The target is a DUF5666 domain-containing protein: MNSIFGKLARRSALASAMSLAVLMSVGVAQAADAPAQRVGVRGEITALEGDALKVHTLGNEEVTVGLTKDTQVRGVTLARISDIKPGSYIGTAAMPGPDGTLTAMEVHVFPPEMAGTGDGHRPFDLAPGSSMTNGRVGELKVANGRTLTLSYKGGEKTVVVPENVPVVNLVPGDRSLLKPGVKVALFAVPEVDGRLTALGISAGENGVKPPM

The starting design is a 93-residue minibinder: DDEEEVYEEVRSMSKEQLIAEIKNLLSPFRGQMRKEAFALLDKFSKGLTAEELQEKVVGIMKSVVENNPGLSPEHLEFNLAIATYNYMAYGND

In silico complex, binder last:
């Protein structure tokens, strides 16, 4: 049975057979694997009790994540793709696109003092082939300004940012942002006993929902 | 044209049919993201009429098709899944 989305994809591809050639860039995907597995937690803070951050996840689960002195906390504010310029330092969670490009699921802009954070292209365990890429924007391509070249140590990627993809700024923050009701996206490592320890937390300001 | 026939087919679907189609679209996601995608779908679709859900789905489809000319069917379907997830998680009110 053909799904309606699959039918659209097949019919759109046939219709595009007469359309413009897609500009492709050849990227070398180097597997710069992080050795530790990371767990993404996304949701709303219900409590912070000492170092125990309680989160009601988007999956309707209650999760406790431990904070340490090394846990980095950043604020998140809304941005627009037009705020990204050549030289901006950004990160993007993405899926493979056509011809070796990436299609963004979200884009986050680092403040200048954090440029270089997590530089590179690595697997991201959200779906088969997902990645996280952090790098400098080289050029905004195409007329709508939504295709960009992202350069990092070891390579370069062409990234397409669809119109419905969230674009945000990361801003300096600390634990004072971690209050009940605040929306968060964070990465944690599981301990041997199953507890989670937070590495970095993105906390939405003024009701913003951090994308990743 | 061929895409318009798909959009009209969506406009004839029941809410339950559309929810099933979206679940199928999101099924390649793994682990926590899959759980989150299905929870978001339940929340997103709650309180919508069939017509409202039809219009939102058609809107996502048009946006993805218009912004991604020349994609293979497999890549376009992945982009549809990503766009739907992002719309449900971060979309306009």
């Amino acid at each position: 049975m053909n799904s309606i989305f699959g039918k659209l994809a097949r019919r759109s591809a046939l219709a595009s057979a007469m359309s413009l050639a897609v500009l492709m860039s050849v990227g070398v995907a180097q597997a710069a694997d992080a050795p530790a597995q990371r767990v993404g937690v996304r949701g709303e803070i219900t409590a912070l009790e000492g170092d125990a951050l309680k989160v009601h996840t988007l999956g309707n689960e209650e999760v406790t994540v431990g904070l340490t002195k090394d846990t980095q906390v950043r604020g998140v504010t809304l941005a627009r793709i037009s705020d990204i310029k050549p030289g901006s330092y950004i990160g993007t969670a993405a899926m493979p696109g056509p011809d070796g490009t990436l299609t963004a699921m979200e884009v986050h802009v680092f403040p200048p003092e954090m440029a270089g954070t997590g530089d590179g292209h690595r697997p991201f365990d959200l779906a088969p082939g997902s990645s996280m890429t952090n790098g400098r924007v080289g050029e905004l391509k195409v007329a709508n300004g939504r295709t960009l070249t992202l350069s990092y140590k070891g390579g370069e990627k062409t990234v397409v940012v669809p119109e419905n993809v969230p674009v945000v700024n990361l801003v300096p923050g600390d634990r004072s942002l971690l209050k009940p009701g605040v929306k968060v996206a964070l990465f944690a490592v599981p301990e041997v006993d199953g507890r989670l320890t937070a590495l970095g937390i993105s906390a939405g300001e003024n009701g913003v929902k951090p994308p990743m | 044209d061929d895409e318009e026939e798909v959009y009209e087919e969506v406009r004839s679907m029941s809410k339950e049919q559309l929810i099933a189609e979206i679940k199928n679209l999101l099924s390649p996601f793994r682990g926590q993201m899959r759980k989150e995608a299905f929870a978001l779908l339940d929340k997103f679709s709650k309180g919508l009429t069939a017509e409202e859900l039809q219009e939102k789905v058609v809107g996502i489809m048009k946006s993805v098709v218009e912004n991604n000319p020349g994609l293979s069917p497999e890549h376009l379907e992945f982009n549809l899944a990503i766009a739907t997830y992002n719309y449900m998680a971060y979309g306009n009110d």

Every structure and change in binding described here comes from a computational model, not from an experiment.

What happens when the starting design takes E3R+N24K+Q32E? The variant is predicted to bind better and becomes the incumbent, the design to beat. The binder's Asn24 only grazed target Ser3, whereas the longer Lys24 lies against Met1 and Ser3 and hydrogen-bonds to the backbone of Asn2. That grip may outweigh placing Glu32 near the target's like-charged Glu61. Arg3 touches target Leu8 and Ser12, as the glutamate did.

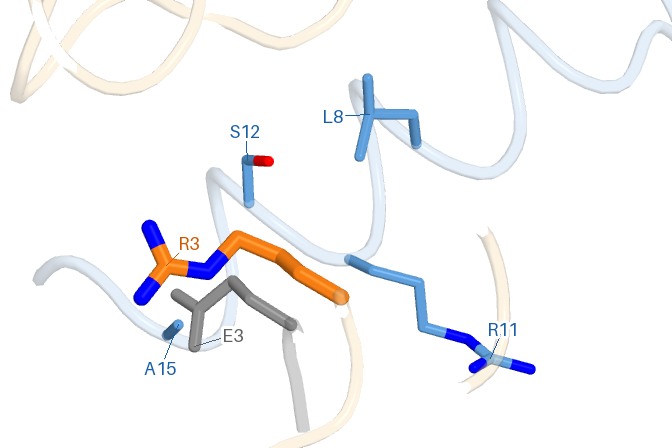
E3R beside target Leu8, Arg11, Ser12 and Ala15, with the old side chain gray, the new one orange and the target's residues blue. The close-ups each come from a single predicted structure, whose polar contacts are dashed; some don't hold up in repeat predictions, and the text doesn't count them.

How does the new incumbent respond to E5W+K24Y+Y90M? It is expected to become a much weaker binder, and the model cannot place it reliably. The swaps remove side chains that made a salt bridge to target Arg11 (Glu5) and hydrogen bonds to the target backbone at Asn2 (Lys24) and Pro210 (Tyr90). Any of these losses could matter.

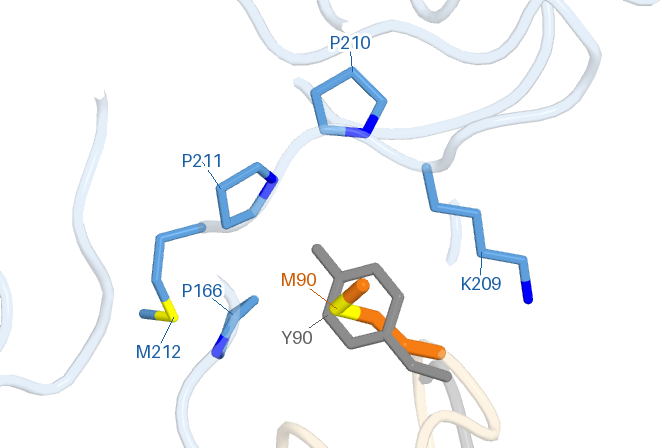
Y90M laid onto the earlier design's pose, near target Lys209, Pro210 and Pro211.

What about R3E+E36L+H75Q? This variant comes out far ahead in the prediction and takes over, with position 3 back to glutamate. The binder's Glu36 hardly reached target Arg42 and Gly59, but Leu36 settles against Thr57 and Val63, whose methyl groups suit a nonpolar partner. The binder also repositions: Met33 meets target Val39 and Pro190, while Glu32 leaves target Glu61 and hydrogen-bonds to the backbone of Thr64. Gln75 gives up the histidine's contact with target Pro96. Better nonpolar packing is a plausible explanation, though no swap is tested alone.

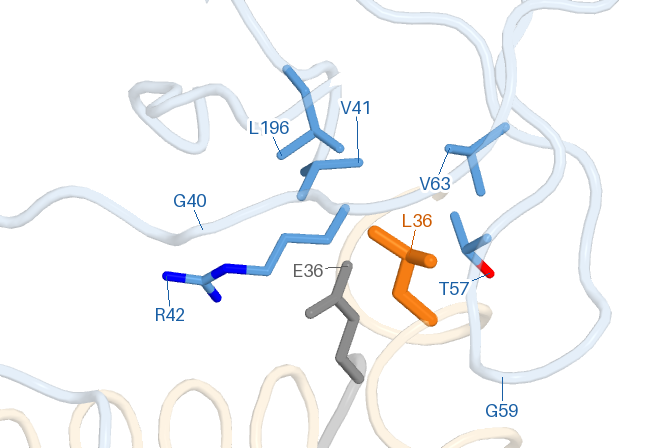
E36L among target residues including Arg42, Thr57, Gly59 and Val63.

Where does K24V+A39N+S72R land? Far behind in the prediction, with no dependable bound structure. Valine cannot reproduce Lys24's side-chain hydrogen bond to the target's N-terminus. Asn39 may crowd target Glu61, which the alanine touched, and Arg72 adds bulk where serine brushed target Ala13.

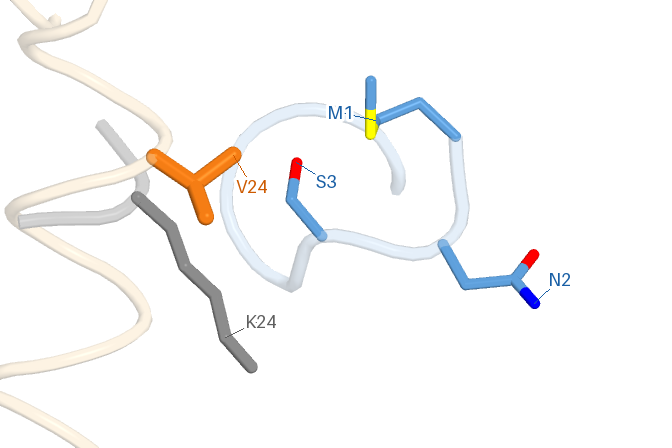
K24V beside target Met1, Asn2 and Ser3.

What does D2E+M33N+N86R do? It is predicted to be strongly deleterious, and the binding mode becomes uncertain. The binder's Met33 sat against target Val39 and Pro190, a greasy spot poorly suited to asparagine. Asn86 hydrogen-bonded to the target backbone at Arg38 and Gly40, where arginine may be too long. D2E, beside target Arg11, is chemically the mildest swap.

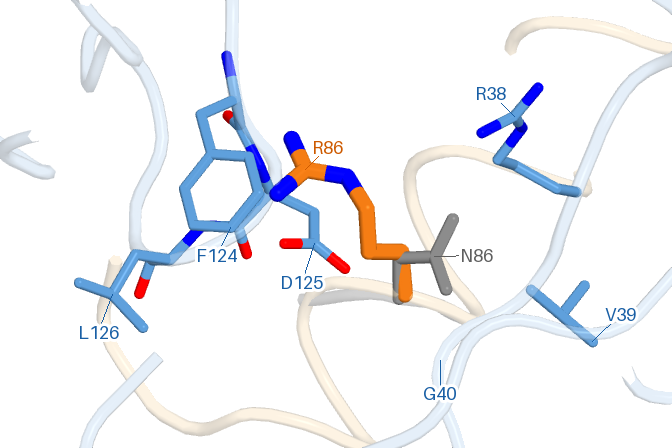
N86R laid onto the earlier design's pose, near target Arg38, Val39, Gly40 and Asp125.

How does K43F+L80M+Y85K compare? It is predicted to bind worse, and the contacts do not clearly say why. Phe43 rests on target Leu58 and Gly59, and Met80 adds target Ala9 to the leucine's partners, Phe5 and Leu8. Lys85 keeps both the tyrosine's contact with target Val39 and a hydrogen bond to the Gly40 backbone, though a flexible, charged chain may fill that site less well than a ring.

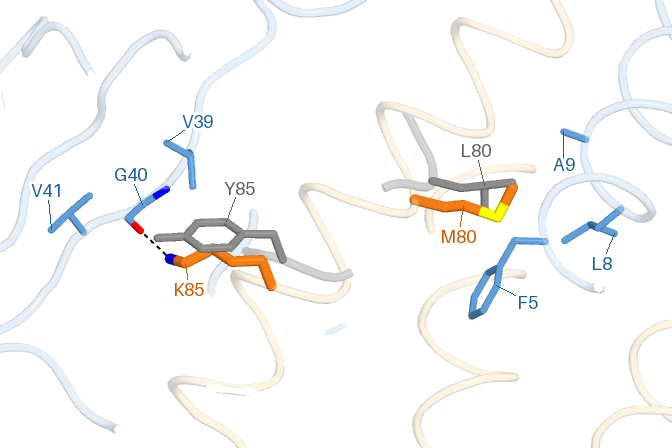
L80M and Y85K with target Phe5, Leu8, Ala9, Val39, Gly40 and Val41.

And E3V+F44R+N86R? The variant falls far behind in the prediction, without a trustworthy placement. Val3 shortens a side chain that touched target Leu8 and Ser12, and Arg44 puts charge at a position with no lasting target contact. N86R has now appeared in both this setback and an earlier one, which hints that the target backbone near Gly40 prefers a compact amide.

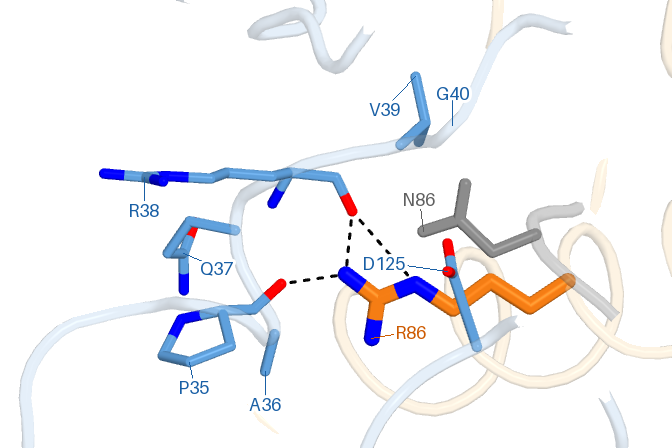
N86R near target Arg38, Val39, Gly40 and Asp125.

What comes of I22Y+K24R+P73A? The set is predicted to be about neutral, so the incumbent stays. Tyr22 touches target Phe5 as isoleucine did, and Ala73 keeps target Arg10 while trading Ala13 for Ala9. Arg24 retains only target Ser3, losing the hydrogen bond to Asn2, but the binder's Asp93 gains a salt bridge to target Lys209. Gains and losses may cancel.

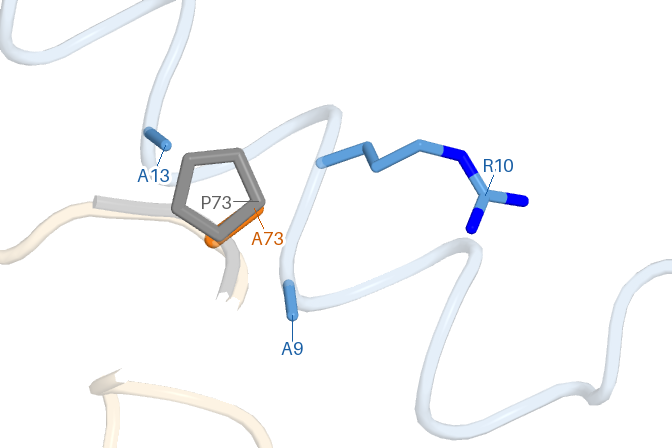
P73A beside target Ala9, Arg10 and Ala13.

How does R30Y+L40M+Y85E fare? It is predicted to bind much worse, and no convincing complex emerges. Glu85 replaces a ring that lay against target Val39, and it cannot ordinarily donate a side-chain hydrogen bond to the Gly40 backbone. The other swaps alter light contact with target Val192 to Gly194 (position 30) and packing against Leu58 and Gly59 (position 40), so the cause is unresolved.

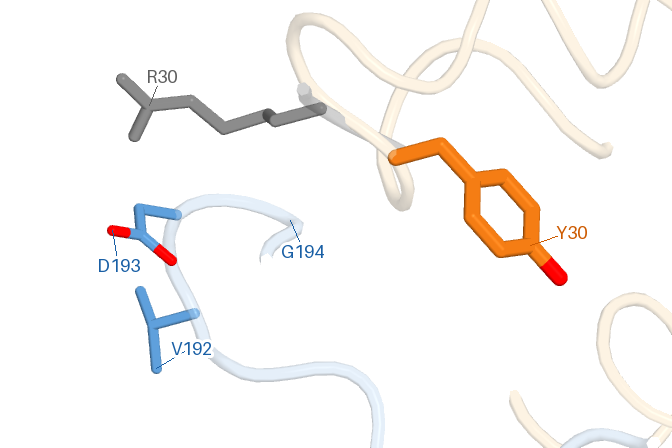
R30Y laid onto the earlier design's pose, beside target Val192, Asp193 and Gly194.

What is the effect of M13K+F44L+V57I? It is predicted to be beneficial, and all three swaps carry forward. The swapped positions change no partners: Lys13 still touches target Ile4, Ile57 still touches target Phe5, and Leu44 stays off the interface. Isoleucine's extra carbon may fit the ring more snugly. Elsewhere, the binder's Lys35 gains target Val63 and Leu36 exchanges target Thr57 for Leu196, so the benefit could be indirect.

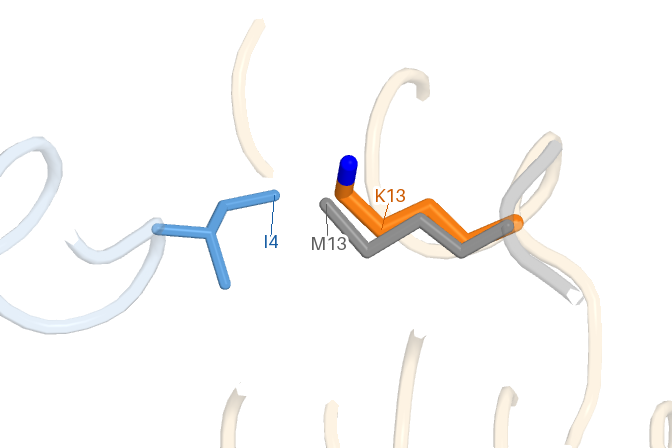
M13K beside target Ile4.

What happens with D2Q+E3K+I82K? The result is expected to be a far weaker binder, with no reliable docking arrangement. Lys82 brings charge to where isoleucine met target Val39, a likely mismatch. The first helix also loses acidic residues near target Arg11, although an earlier incumbent carried a positive charge at position 3.

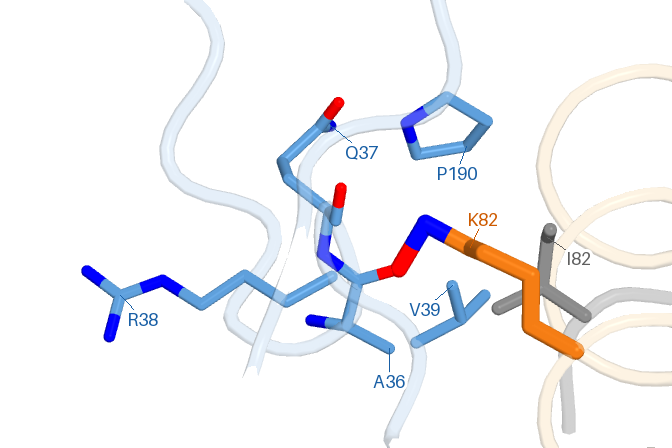
I82K near target Gln37, Arg38, Val39 and Pro190.

Where does V10M+M61I+L71I end up? It comes out far behind in the prediction. Met10 extends from target Ile4 to Phe5 and Leu8, Ile61 trades target Ile4 for Ala9, and Ile71 loses a faint contact with target Ala13. The binder moves, and its Glu32 loses its hold on target Thr64, Gly194 and Leu196. Reshaping one nonpolar patch may have disturbed the fit at another.

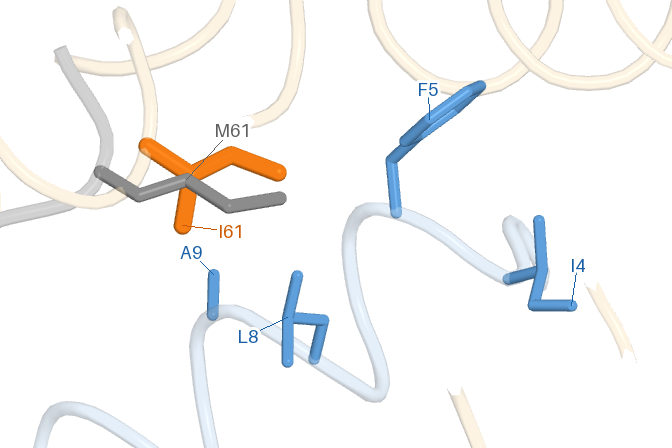
M61I with target Ile4, Phe5, Leu8 and Ala9.

What about R30K+K56M+Y87W? This variant is predicted to bind better and becomes the incumbent. Tyr87 touched target Asp125, Ala127 and Pro128, while Trp87 keeps only Pro128, perhaps favorably, since broad aromatic rings stack well on proline. Lys30 skims the same target loop as arginine, and Met56 makes no persistent target contact. The binder's Leu36 returns to target Thr57, but the contacts do not single out a cause.

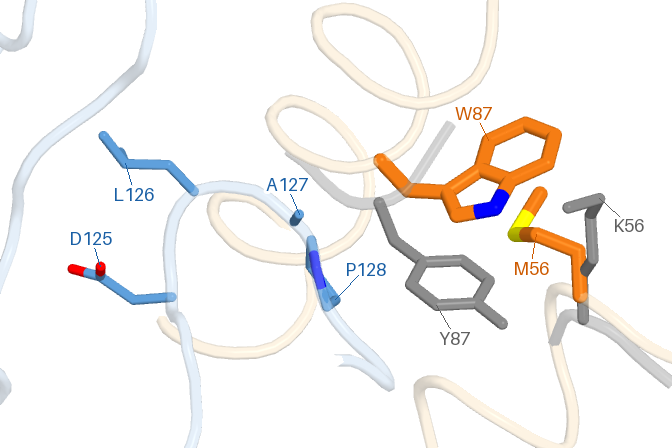
Y87W and K56M, with target Asp125, Leu126, Ala127 and Pro128.

How does V6R+I82V+Y90R turn out? It is predicted to be deleterious. Arg6 loses the valine's contact with target Ile4 and sits near the like-charged Arg11, whose salt bridge moves from the binder's Glu5 to Asp2. The smaller Val82 touches target Gln37 instead of Val39. Arg90 meets only target Leu126, whereas tyrosine lay against Arg42, Met105 and Ala127 and hydrogen-bonded to the Pro211 backbone.

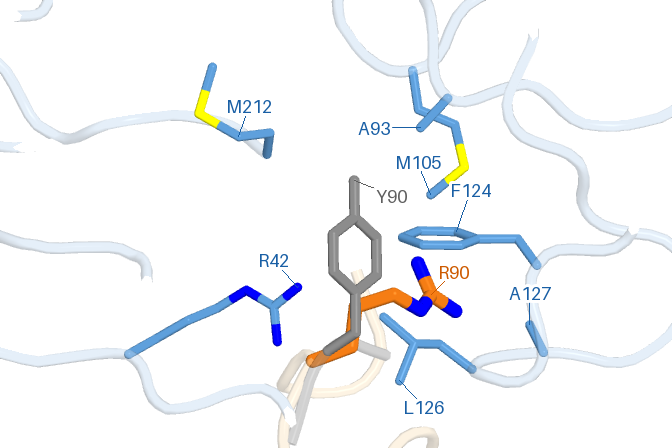
Y90R near target Arg42, Met105, Leu126 and Ala127.

And E5Y+L40M+Y90F? The variant is expected to be a much weaker binder. Tyr5 cannot keep the salt bridge to target Arg11, while Met40 preserves contact with target Leu58. Phe90 finds target Gly40, Leu126 and Phe187 and still touches Arg42, but it has no hydroxyl and the hydrogen bond to Pro211 is gone. The new packing apparently does not repay the polar losses.

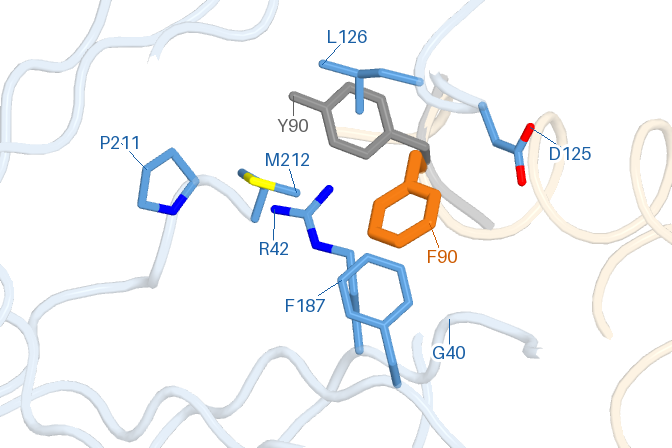
Y90F among target Gly40, Arg42, Leu126, Phe187 and Pro211.

What does K30S+L71M+N79A bring? It is predicted to bind far worse. Ser30 gains a hydrogen bond to the target's Asp193 backbone, Met71 reaches target Pro35, and Ala79 drops only light contacts with target Pro35 and Gln37. These changes hardly explain the result. Losses elsewhere might: the binder's Leu40 leaves target Leu58, and Asn86 loses its hydrogen bond to the target's Asp125 backbone.

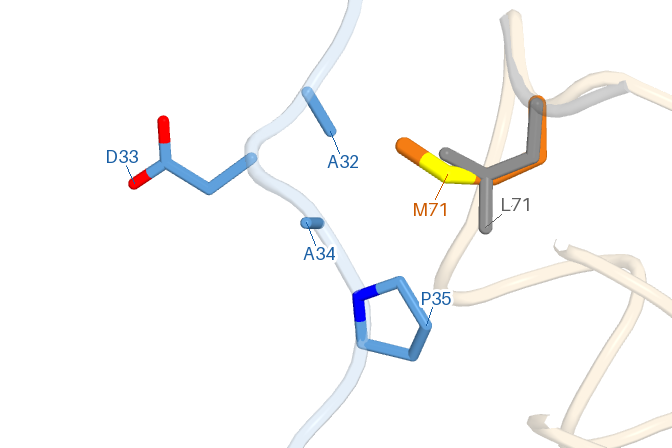
L71M beside target Ala32, Asp33, Ala34 and Pro35.

How does K24E+Y90H+D93Q perform? It comes out behind in the prediction. Each swap removes a polar link to the target: Glu24 no longer hydrogen-bonds to Asn2, His90 no longer hydrogen-bonds to Pro211, and uncharged Gln93 loses the salt bridge to Lys209. The binder's Asn86 also slips away from target Asp125, Leu126 and Pro128.

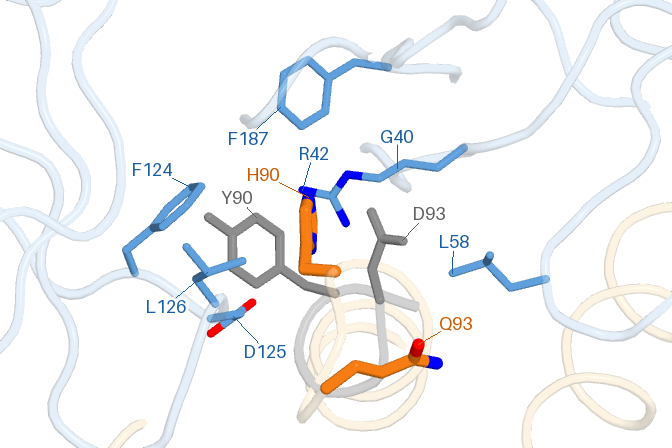
Y90H and D93Q with target residues including Arg42, Leu58 and Leu126.

What follows from L25D+I57L+Y85F? The set is predicted to be strongly deleterious. Asp25 hydrogen-bonds to target Ser3 and the Phe5 backbone, but it places charge against a ring that leucine probably suited better. Leu57 still touches that ring, while the binder's Val6 and Glu9 lose target Ile4. Phe85 retains target Val39 but forfeits the hydrogen bond to Gly40.

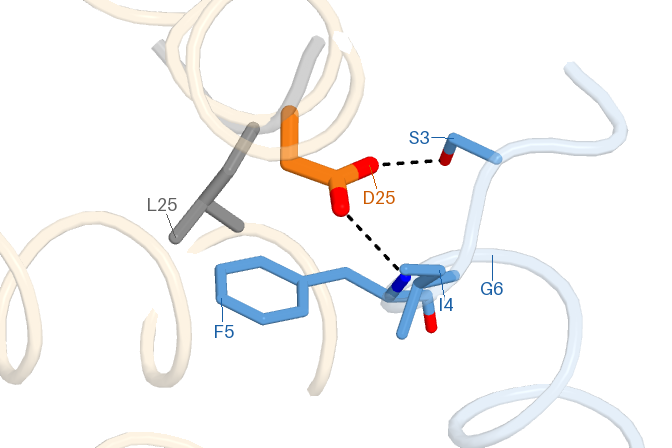
L25D beside target Ser3, Ile4, Phe5 and Gly6.

The best design overall carries M13K+N24K+R30K+Q32E+E36L+F44L+K56M+V57I+H75Q+Y87W. It is predicted to bind far better than the starting design, with a confidently modelled interface.

Its sequence is: DDEEEVYEEVRSKSKEQLIAEIKKLLSPFKGEMRKLAFALLDKLSKGLTAEELQEMIVGIMKSVVENNPGLSPEQLEFNLAIATYNWMAYGND

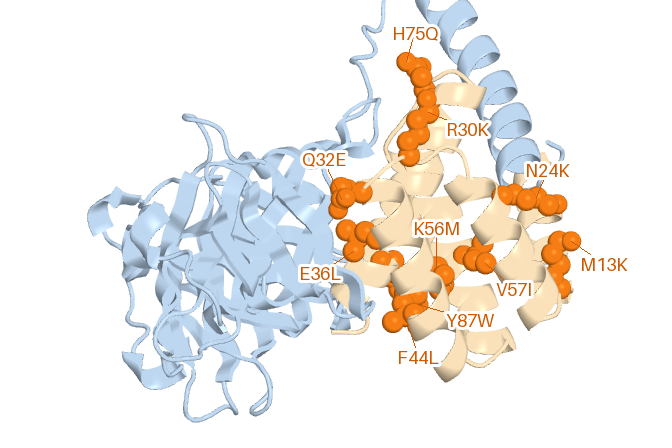
The final complex, with the target pale blue, the binder pale orange and side chains that differ from the start as orange spheres.

Because the swaps came in groups, the lessons for single positions are inferences. The predictions favor a close-fitting nonpolar cradle for target Ile4, Phe5 and Leu8, built from the binder's Val6, Val10, Ile22, Leu25, Ile57, Met61 and Leu80. Around it they favor Glu5 paired with target Arg11 and a long, positive side chain at binder position 24.

Against the target's strands, the predictions favor nonpolar Met33 and Ile82 on Val39, Leu36 on Thr57 and Val63, and Leu40 near Leu58. The binder's last helix appears to need groups that can hydrogen-bond to the target backbone: Tyr85 to Gly40, Asn86 to Arg38, Gly40 and Asp125, and Tyr90 to Pro211. Trp87 on target Pro128 and Asp93 paired with target Lys209 complete that side.

They argue against charge at binder positions 6, 25, 82 and 85, arginine at 86, and replacing either tyrosine at 85 or 90. Even swaps that stay nonpolar or add contacts deserve caution, since several accompanied a loss of fit elsewhere on this broad interface.